# A nanobody interface with a Thermofilum cyclophilin-like protein

The target is the cyclophilin TM1367-like domain-containing protein from Thermofilum.

Target sequence: MRSESPTGMRAARDEALLYVEYKGSKLAVARIRREVIPFNFDELVKIRSTITRVSKRGGLLLFQVPASLRHEHSLYRSFQPGDVLVAYQLGCLAILTEPLVPEGIELFKAGEVVEGFENLSRLQPGDTVKLRVATGEAVE

Starting nanobody, numbered sequentially rather than by an antibody scheme: QVQLQESGGGLVQAGGSLRLSCAASGNSITDYNMGWYRQAPGKEREFVAGINNGITNYADSVKGRFTISRDNAKNTVYLQMNSLKPEDTAVYYCAAVEMPTVKMYWGQGTQVTVSS

Every structure and every effect on binding described here comes from computation, not experiment.

## The CDR3 tip and the edges of CDR2

Following the first substitution, P100Y in CDR3, the complex is predicted to be far less stable. The binder's Pro100 rests against target Ser55, Pro125 and Gly126 and shares a main-chain hydrogen bond with target Lys56. The tyrosine variant cannot be placed reliably, perhaps because a bulky aromatic ring fits poorly here. The starting nanobody remains the template, the best design so far.

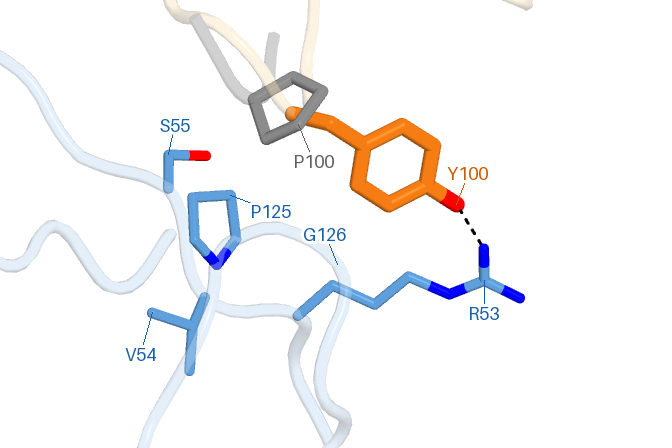
P100Y, with the old side chain gray, the new one orange, and target Arg53, Val54, Ser55, Pro125 and Gly126 blue. Dashes in these pictures mark polar contacts in a single prediction; only those that persist from model to model count as bonds in the text.

The next step, Y58R/T101Y, improves predicted affinity. In CDR2, Tyr58 only grazes target Tyr88, and arginine finds no steady partner. In CDR3, Tyr101 replaces a marginally engaged threonine and lies against target Pro125, while binder Val102 gains contact with target Leu90. Aromatic rings often pair well with proline, although neither substitution can be credited alone. Both enter the template.

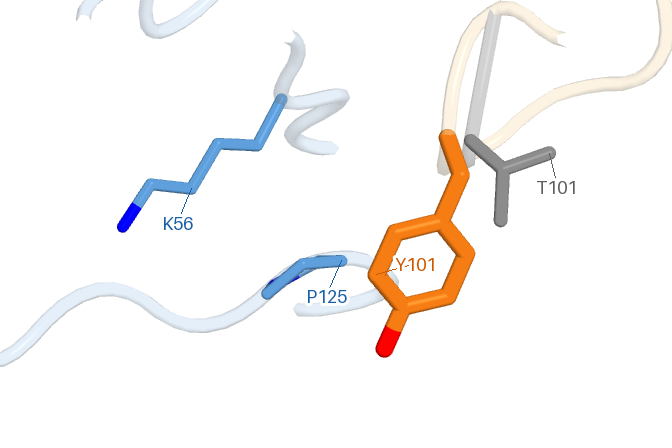
T101Y beside target Lys56 and Pro125.

With I55Q in CDR2, modelled binding deteriorates sharply. Ile55 covers target Pro66, Ala67 and Ser68; glutamine keeps the first two contacts and hydrogen-bonds to the serine. However, binder Asn57 loses its bond to the target's Leu69 backbone, and framework Asp60 loses its salt bridge to target Arg70. The new bond apparently cannot compensate, and isoleucine stays.

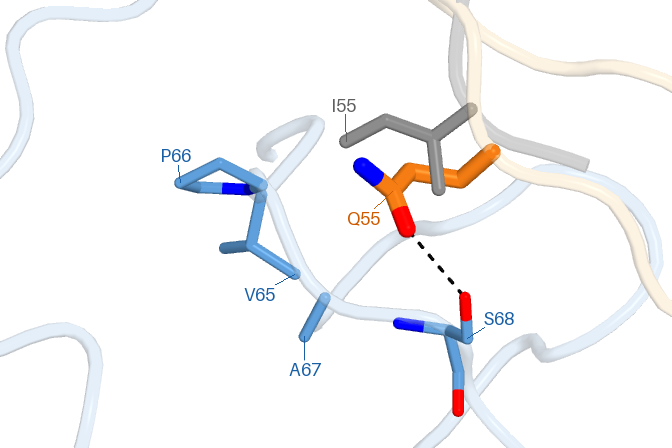
I55Q beside target Pro66, Ala67 and Ser68.

For Y101W/V102G in CDR3, the computed change in binding is a large decrease. The template's Tyr101 meets target Pro125, while its Val102 touches target Arg57 and Leu90 and bonds to that arginine through its backbone. The variant has no dependable pose and is dropped. Glycine may remove packing and loosen the loop, but its effect is not isolated.

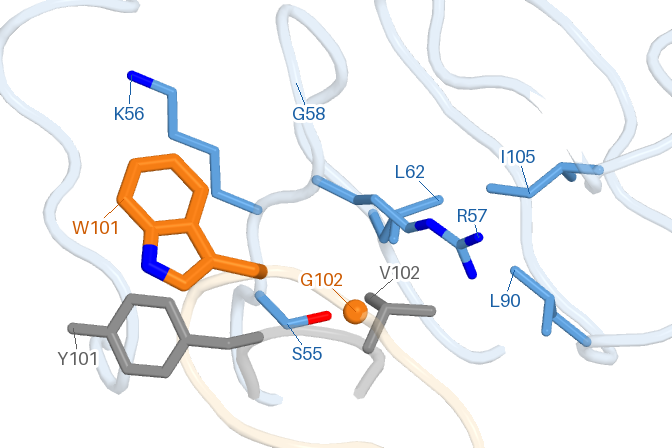
Y101W/V102G near target Lys56, Arg57, Leu62 and Leu90.

## The CDR2 asparagines and the CDR3 side chains

Following N57D in CDR2, the modelled complex is much less stable, so Asn57 stays. Its amide hydrogen-bonds to the backbone of target Leu69 and Tyr88. An amide both donates and accepts, whereas charged aspartate only accepts. This is a plausible cause, though the variant's placement is too uncertain to confirm it.

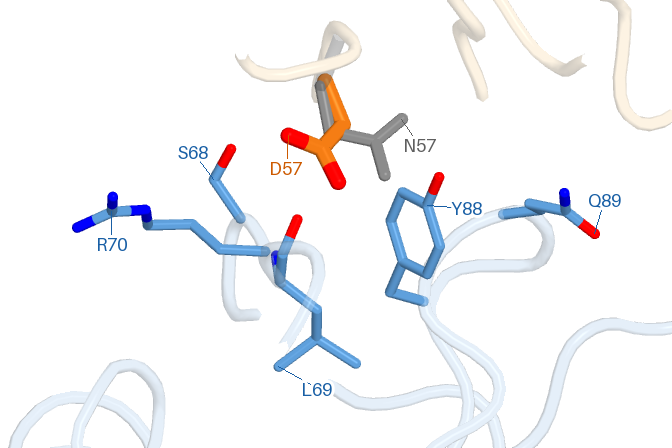
N57D laid onto the earlier template's pose, near target Ser68, Leu69, Arg70 and Tyr88.

The pair N53H/Y101W weakens predicted affinity and is set aside. In CDR2, histidine turns a glancing contact with target Gln64 into packing and a hydrogen bond. In CDR3, tryptophan meets target Pro125 as tyrosine does. These contacts do not explain the loss.

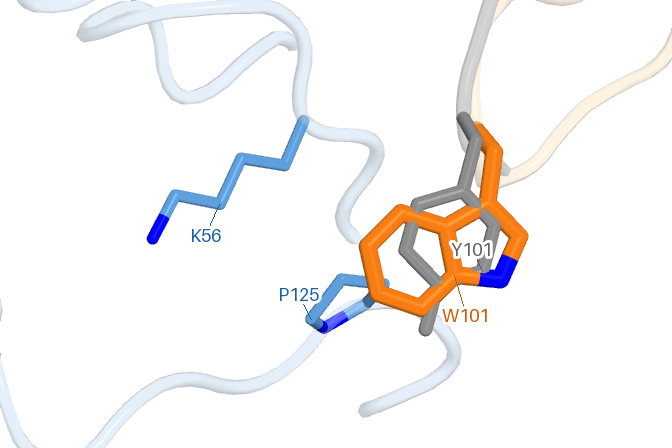
Y101W beside target Lys56 and Pro125.

With N52S/P100G, computed binding falls far below that of the template, which is kept. Asn52 in CDR2 bonds to the target's Gln89 backbone and lies against its Leu90 and Gly91, while Pro100 holds CDR3 beside target Ser55 and Lys56. No reliable pose emerges for the variant. Serine may be too short, glycine too flexible, or both.

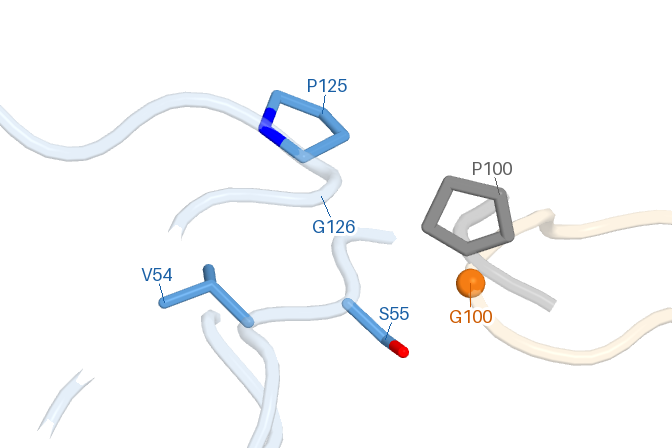
P100G laid onto the earlier template's pose, near target Ser55, Pro125 and Gly126.

For V102W, the prediction is a large decrease in binding. The compact CDR3 valine fits against target Arg57 and Leu90, whereas the tryptophan variant has no well-defined placement. The site probably cannot accommodate an indole ring, and Val102 is retained.

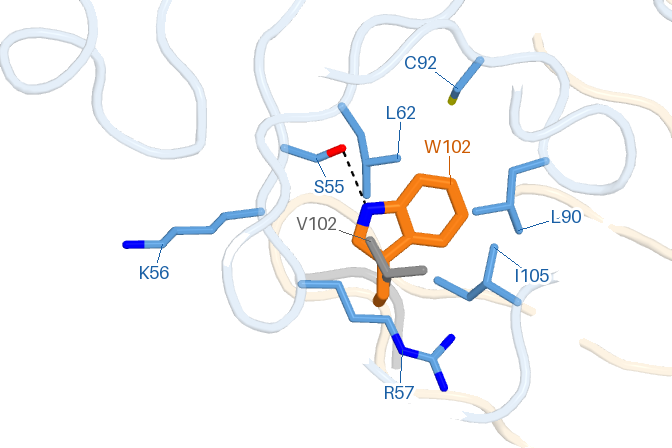
V102W among target Ser55, Arg57, Leu62, Leu90 and Ile105.

## Around target Arg57, Gln64 and Leu90

Following M104F, late in CDR3, the complex is predicted to be more stable. Methionine brushes target Arg57; phenylalanine also reaches target Leu90 and Gly104, but all three contacts are faint, and binder Val102 loses its contact with Leu90. The contacts offer no clear explanation for the gain. Phe104 joins the template.

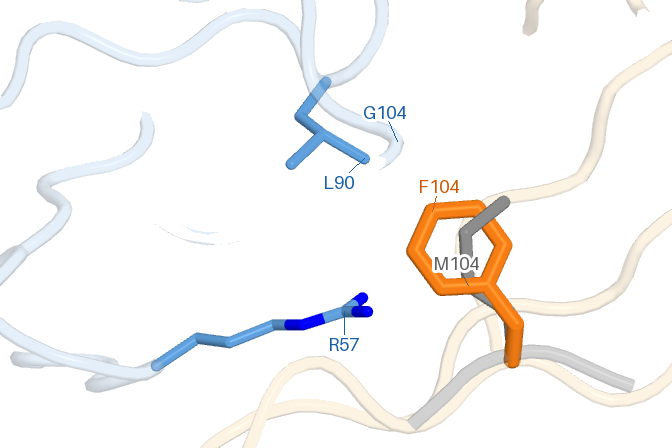
M104F near target Arg57, Leu90 and Gly104.

The CDR2 substitution N53A leaves expected affinity about as it is. Asparagine only skims target Gln64, and alanine settles against it, suggesting that this amide contributes little. The template keeps Asn53.

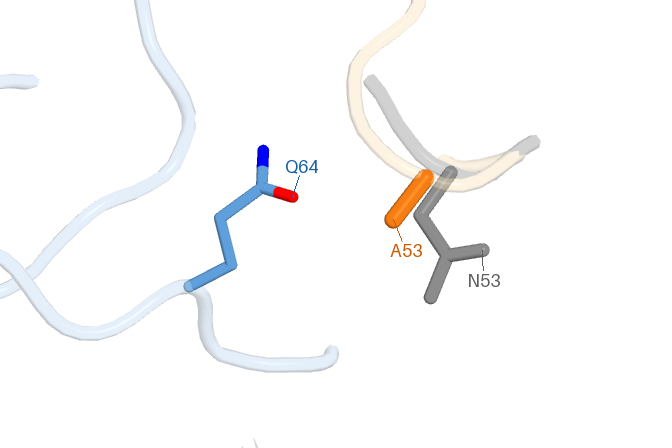
N53A beside target Gln64.

With N57A/Y101W, modelled binding deteriorates greatly. Binder Ala57 cannot make the bonds to the target's Leu69 and Tyr88 backbone, while binder Trp101 still meets target Pro125. New contacts from binder Asn52 and Met99, to target Leu90 and Ser55 respectively, do not rescue the pair. The missing amide is a likely cause, though tryptophan may contribute. Neither is kept.

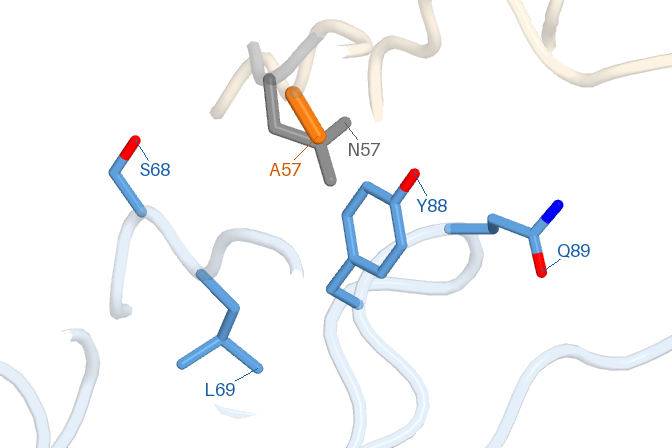
N57A near target Ser68, Leu69, Tyr88 and Gln89.

For N52Y/T56E in CDR2, computed binding decreases, and the template stands. Tyr52 gives up the asparagine's contacts with target Gln89 and Leu90, instead bonding to the target's Ala67 backbone and touching its Gly91. Binder Glu56 preserves threonine's main-chain bond to target Ser68. Either the rearranged contacts or the added charge could be responsible.

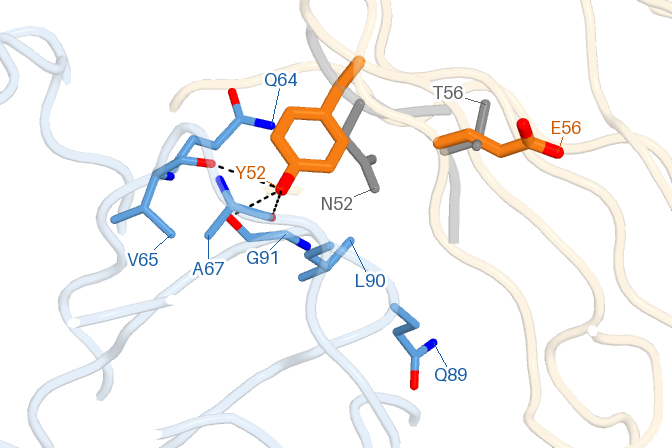
N52Y/T56E near target Gln64, Ala67, Gln89, Leu90 and Gly91.

Following V102Q in CDR3, the predicted complex is far less stable. Glutamine hydrogen-bonds to target Ser55 and touches target Arg57 and Leu62, but valine's backbone bond to Arg57 disappears. Binder Asn52 and Val97 also lose contact with target Leu90, and Asn52 its bond to target Gln89. The longer side chain seems to gain local contacts at the expense of the wider interface, so valine stays.

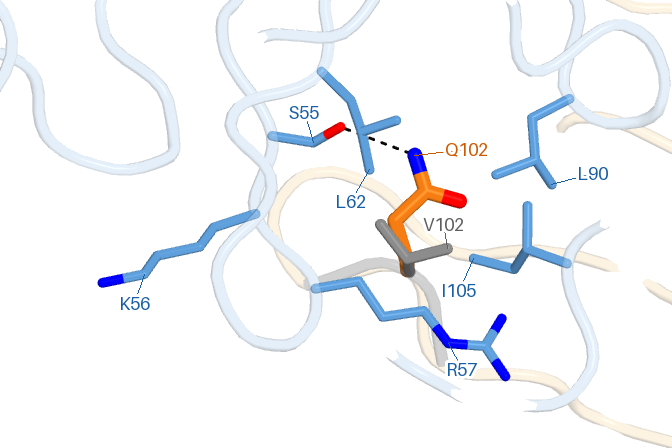
V102Q among target Ser55, Arg57, Leu62 and Leu90.

## The target's strand edge and the polar contacts of CDR1 and CDR2

The CDR3 substitution P100M improves predicted affinity. Methionine keeps the main-chain bond to target Lys56 and the contact with target Pro125. Proline's packing against target Ser55 goes, but the backbone of binder Met99 now bonds to that serine. Replacing the rigid ring with a flexible, unbranched side chain may let the loop settle along the strand. Met100 enters the template.

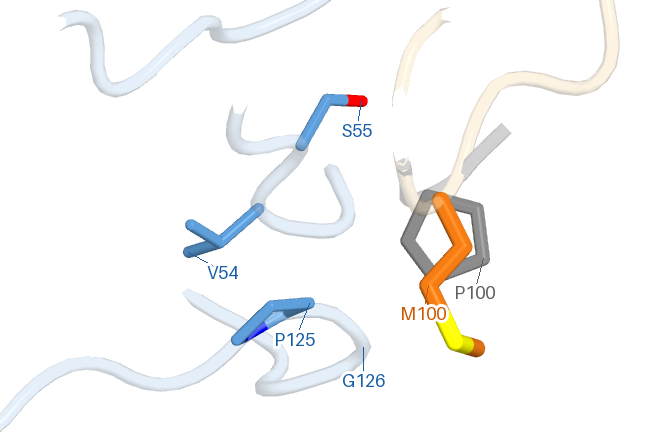
P100M beside target Val54, Ser55, Pro125 and Gly126.

With N33F/V97Y, modelled binding deteriorates severely. Asn33 in CDR1 hydrogen-bonds to the target's Gln64 and Leu90 backbone, and Val97 in CDR3 leans on the same leucine. The variant cannot be positioned with confidence and is discarded. Two aromatic rings may crowd this patch, and phenylalanine cannot replace the amide's bonds.

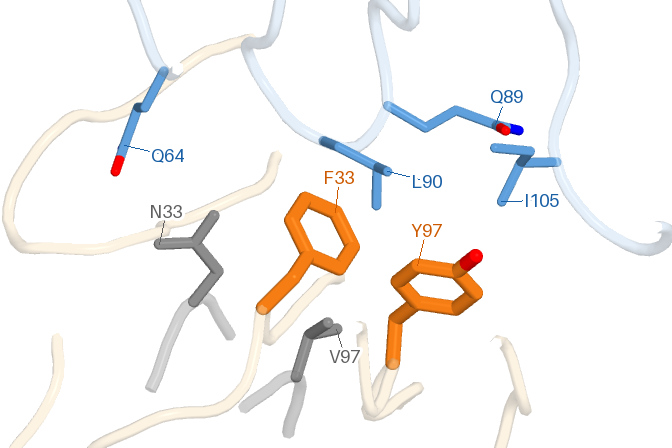
N33F/V97Y near target Gln64, Gln89, Leu90 and Ile105.

For N57D, repeated on the current template, the computed change in binding is a decrease. This time a pose is available: binder Asp57 keeps the bond to target Leu69 and adds one to target Ser68, but loses that to target Tyr88. Binder Thr56 also loses its bond to Ser68. This again suggests a need for the amide's donor group, and Asn57 remains.

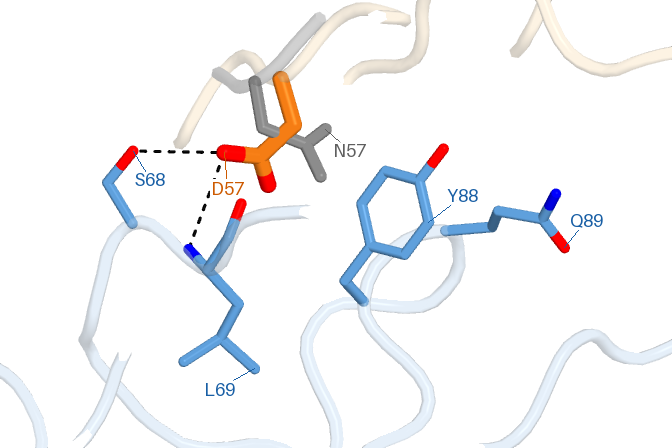
N57D beside target Ser68, Leu69, Tyr88 and Gln89.

Following N33F/M100W, the complex is expected to be much less stable. Binder Phe33 trades its predecessor's hydrogen bonds for packing against target Gln89 and Leu90. Binder Trp100 retains methionine's contacts and adds target Gly126. Binder Asn52 abandons target Gln89, Leu90 and Gly91 for Gln64, while framework Tyr37 bonds to Gln89. The disturbed polar network may explain the loss, but tryptophan's bulk could also matter. Neither substitution is kept.

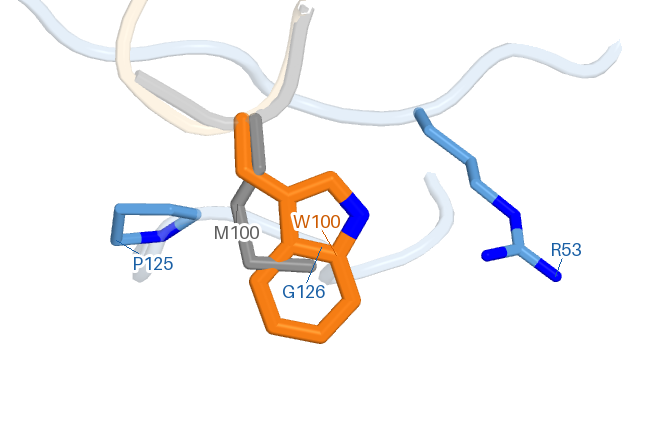
M100W near target Arg53, Pro125 and Gly126.

## The whole interface

The best design carries Y58R/P100M/T101Y/M104F. Its interface is modelled with confidence, and its predicted binding is far better than that of the starting nanobody.

Final sequence: QVQLQESGGGLVQAGGSLRLSCAASGNSITDYNMGWYRQAPGKEREFVAGINNGITNRADSVKGRFTISRDNAKNTVYLQMNSLKPEDTAVYYCAAVEMMYVKFYWGQGTQVTVSS

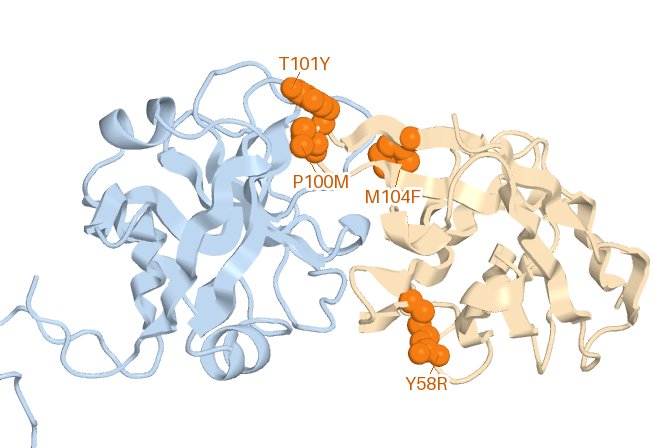
The final complex, with the target pale blue, the binder pale orange and the substituted side chains as orange spheres.

The predictions favor asparagine at binder positions 33, 52 and 57, where small amides bond to the target backbone at Leu90, Gln89, Leu69 and Tyr88. Around them, the binder's Phe47, Ile55 and Val97 supply nonpolar packing, and its Asp60 pairs with target Arg70. Binder position 53 tolerates alanine.

In CDR3, they favor main-chain bonds along target Ser55 to Arg57, with flexible methionine at 100, compact valine at 102 and phenylalanine at 104. Tyrosine at 101, facing target Pro125, is favored in combination with binder Arg58.

They disfavor replacing the binder's backbone-binding amides, putting glutamine at 55, aromatic bulk at 100 or larger side chains at 102, and gaining a local hydrogen bond at the cost of established contacts elsewhere.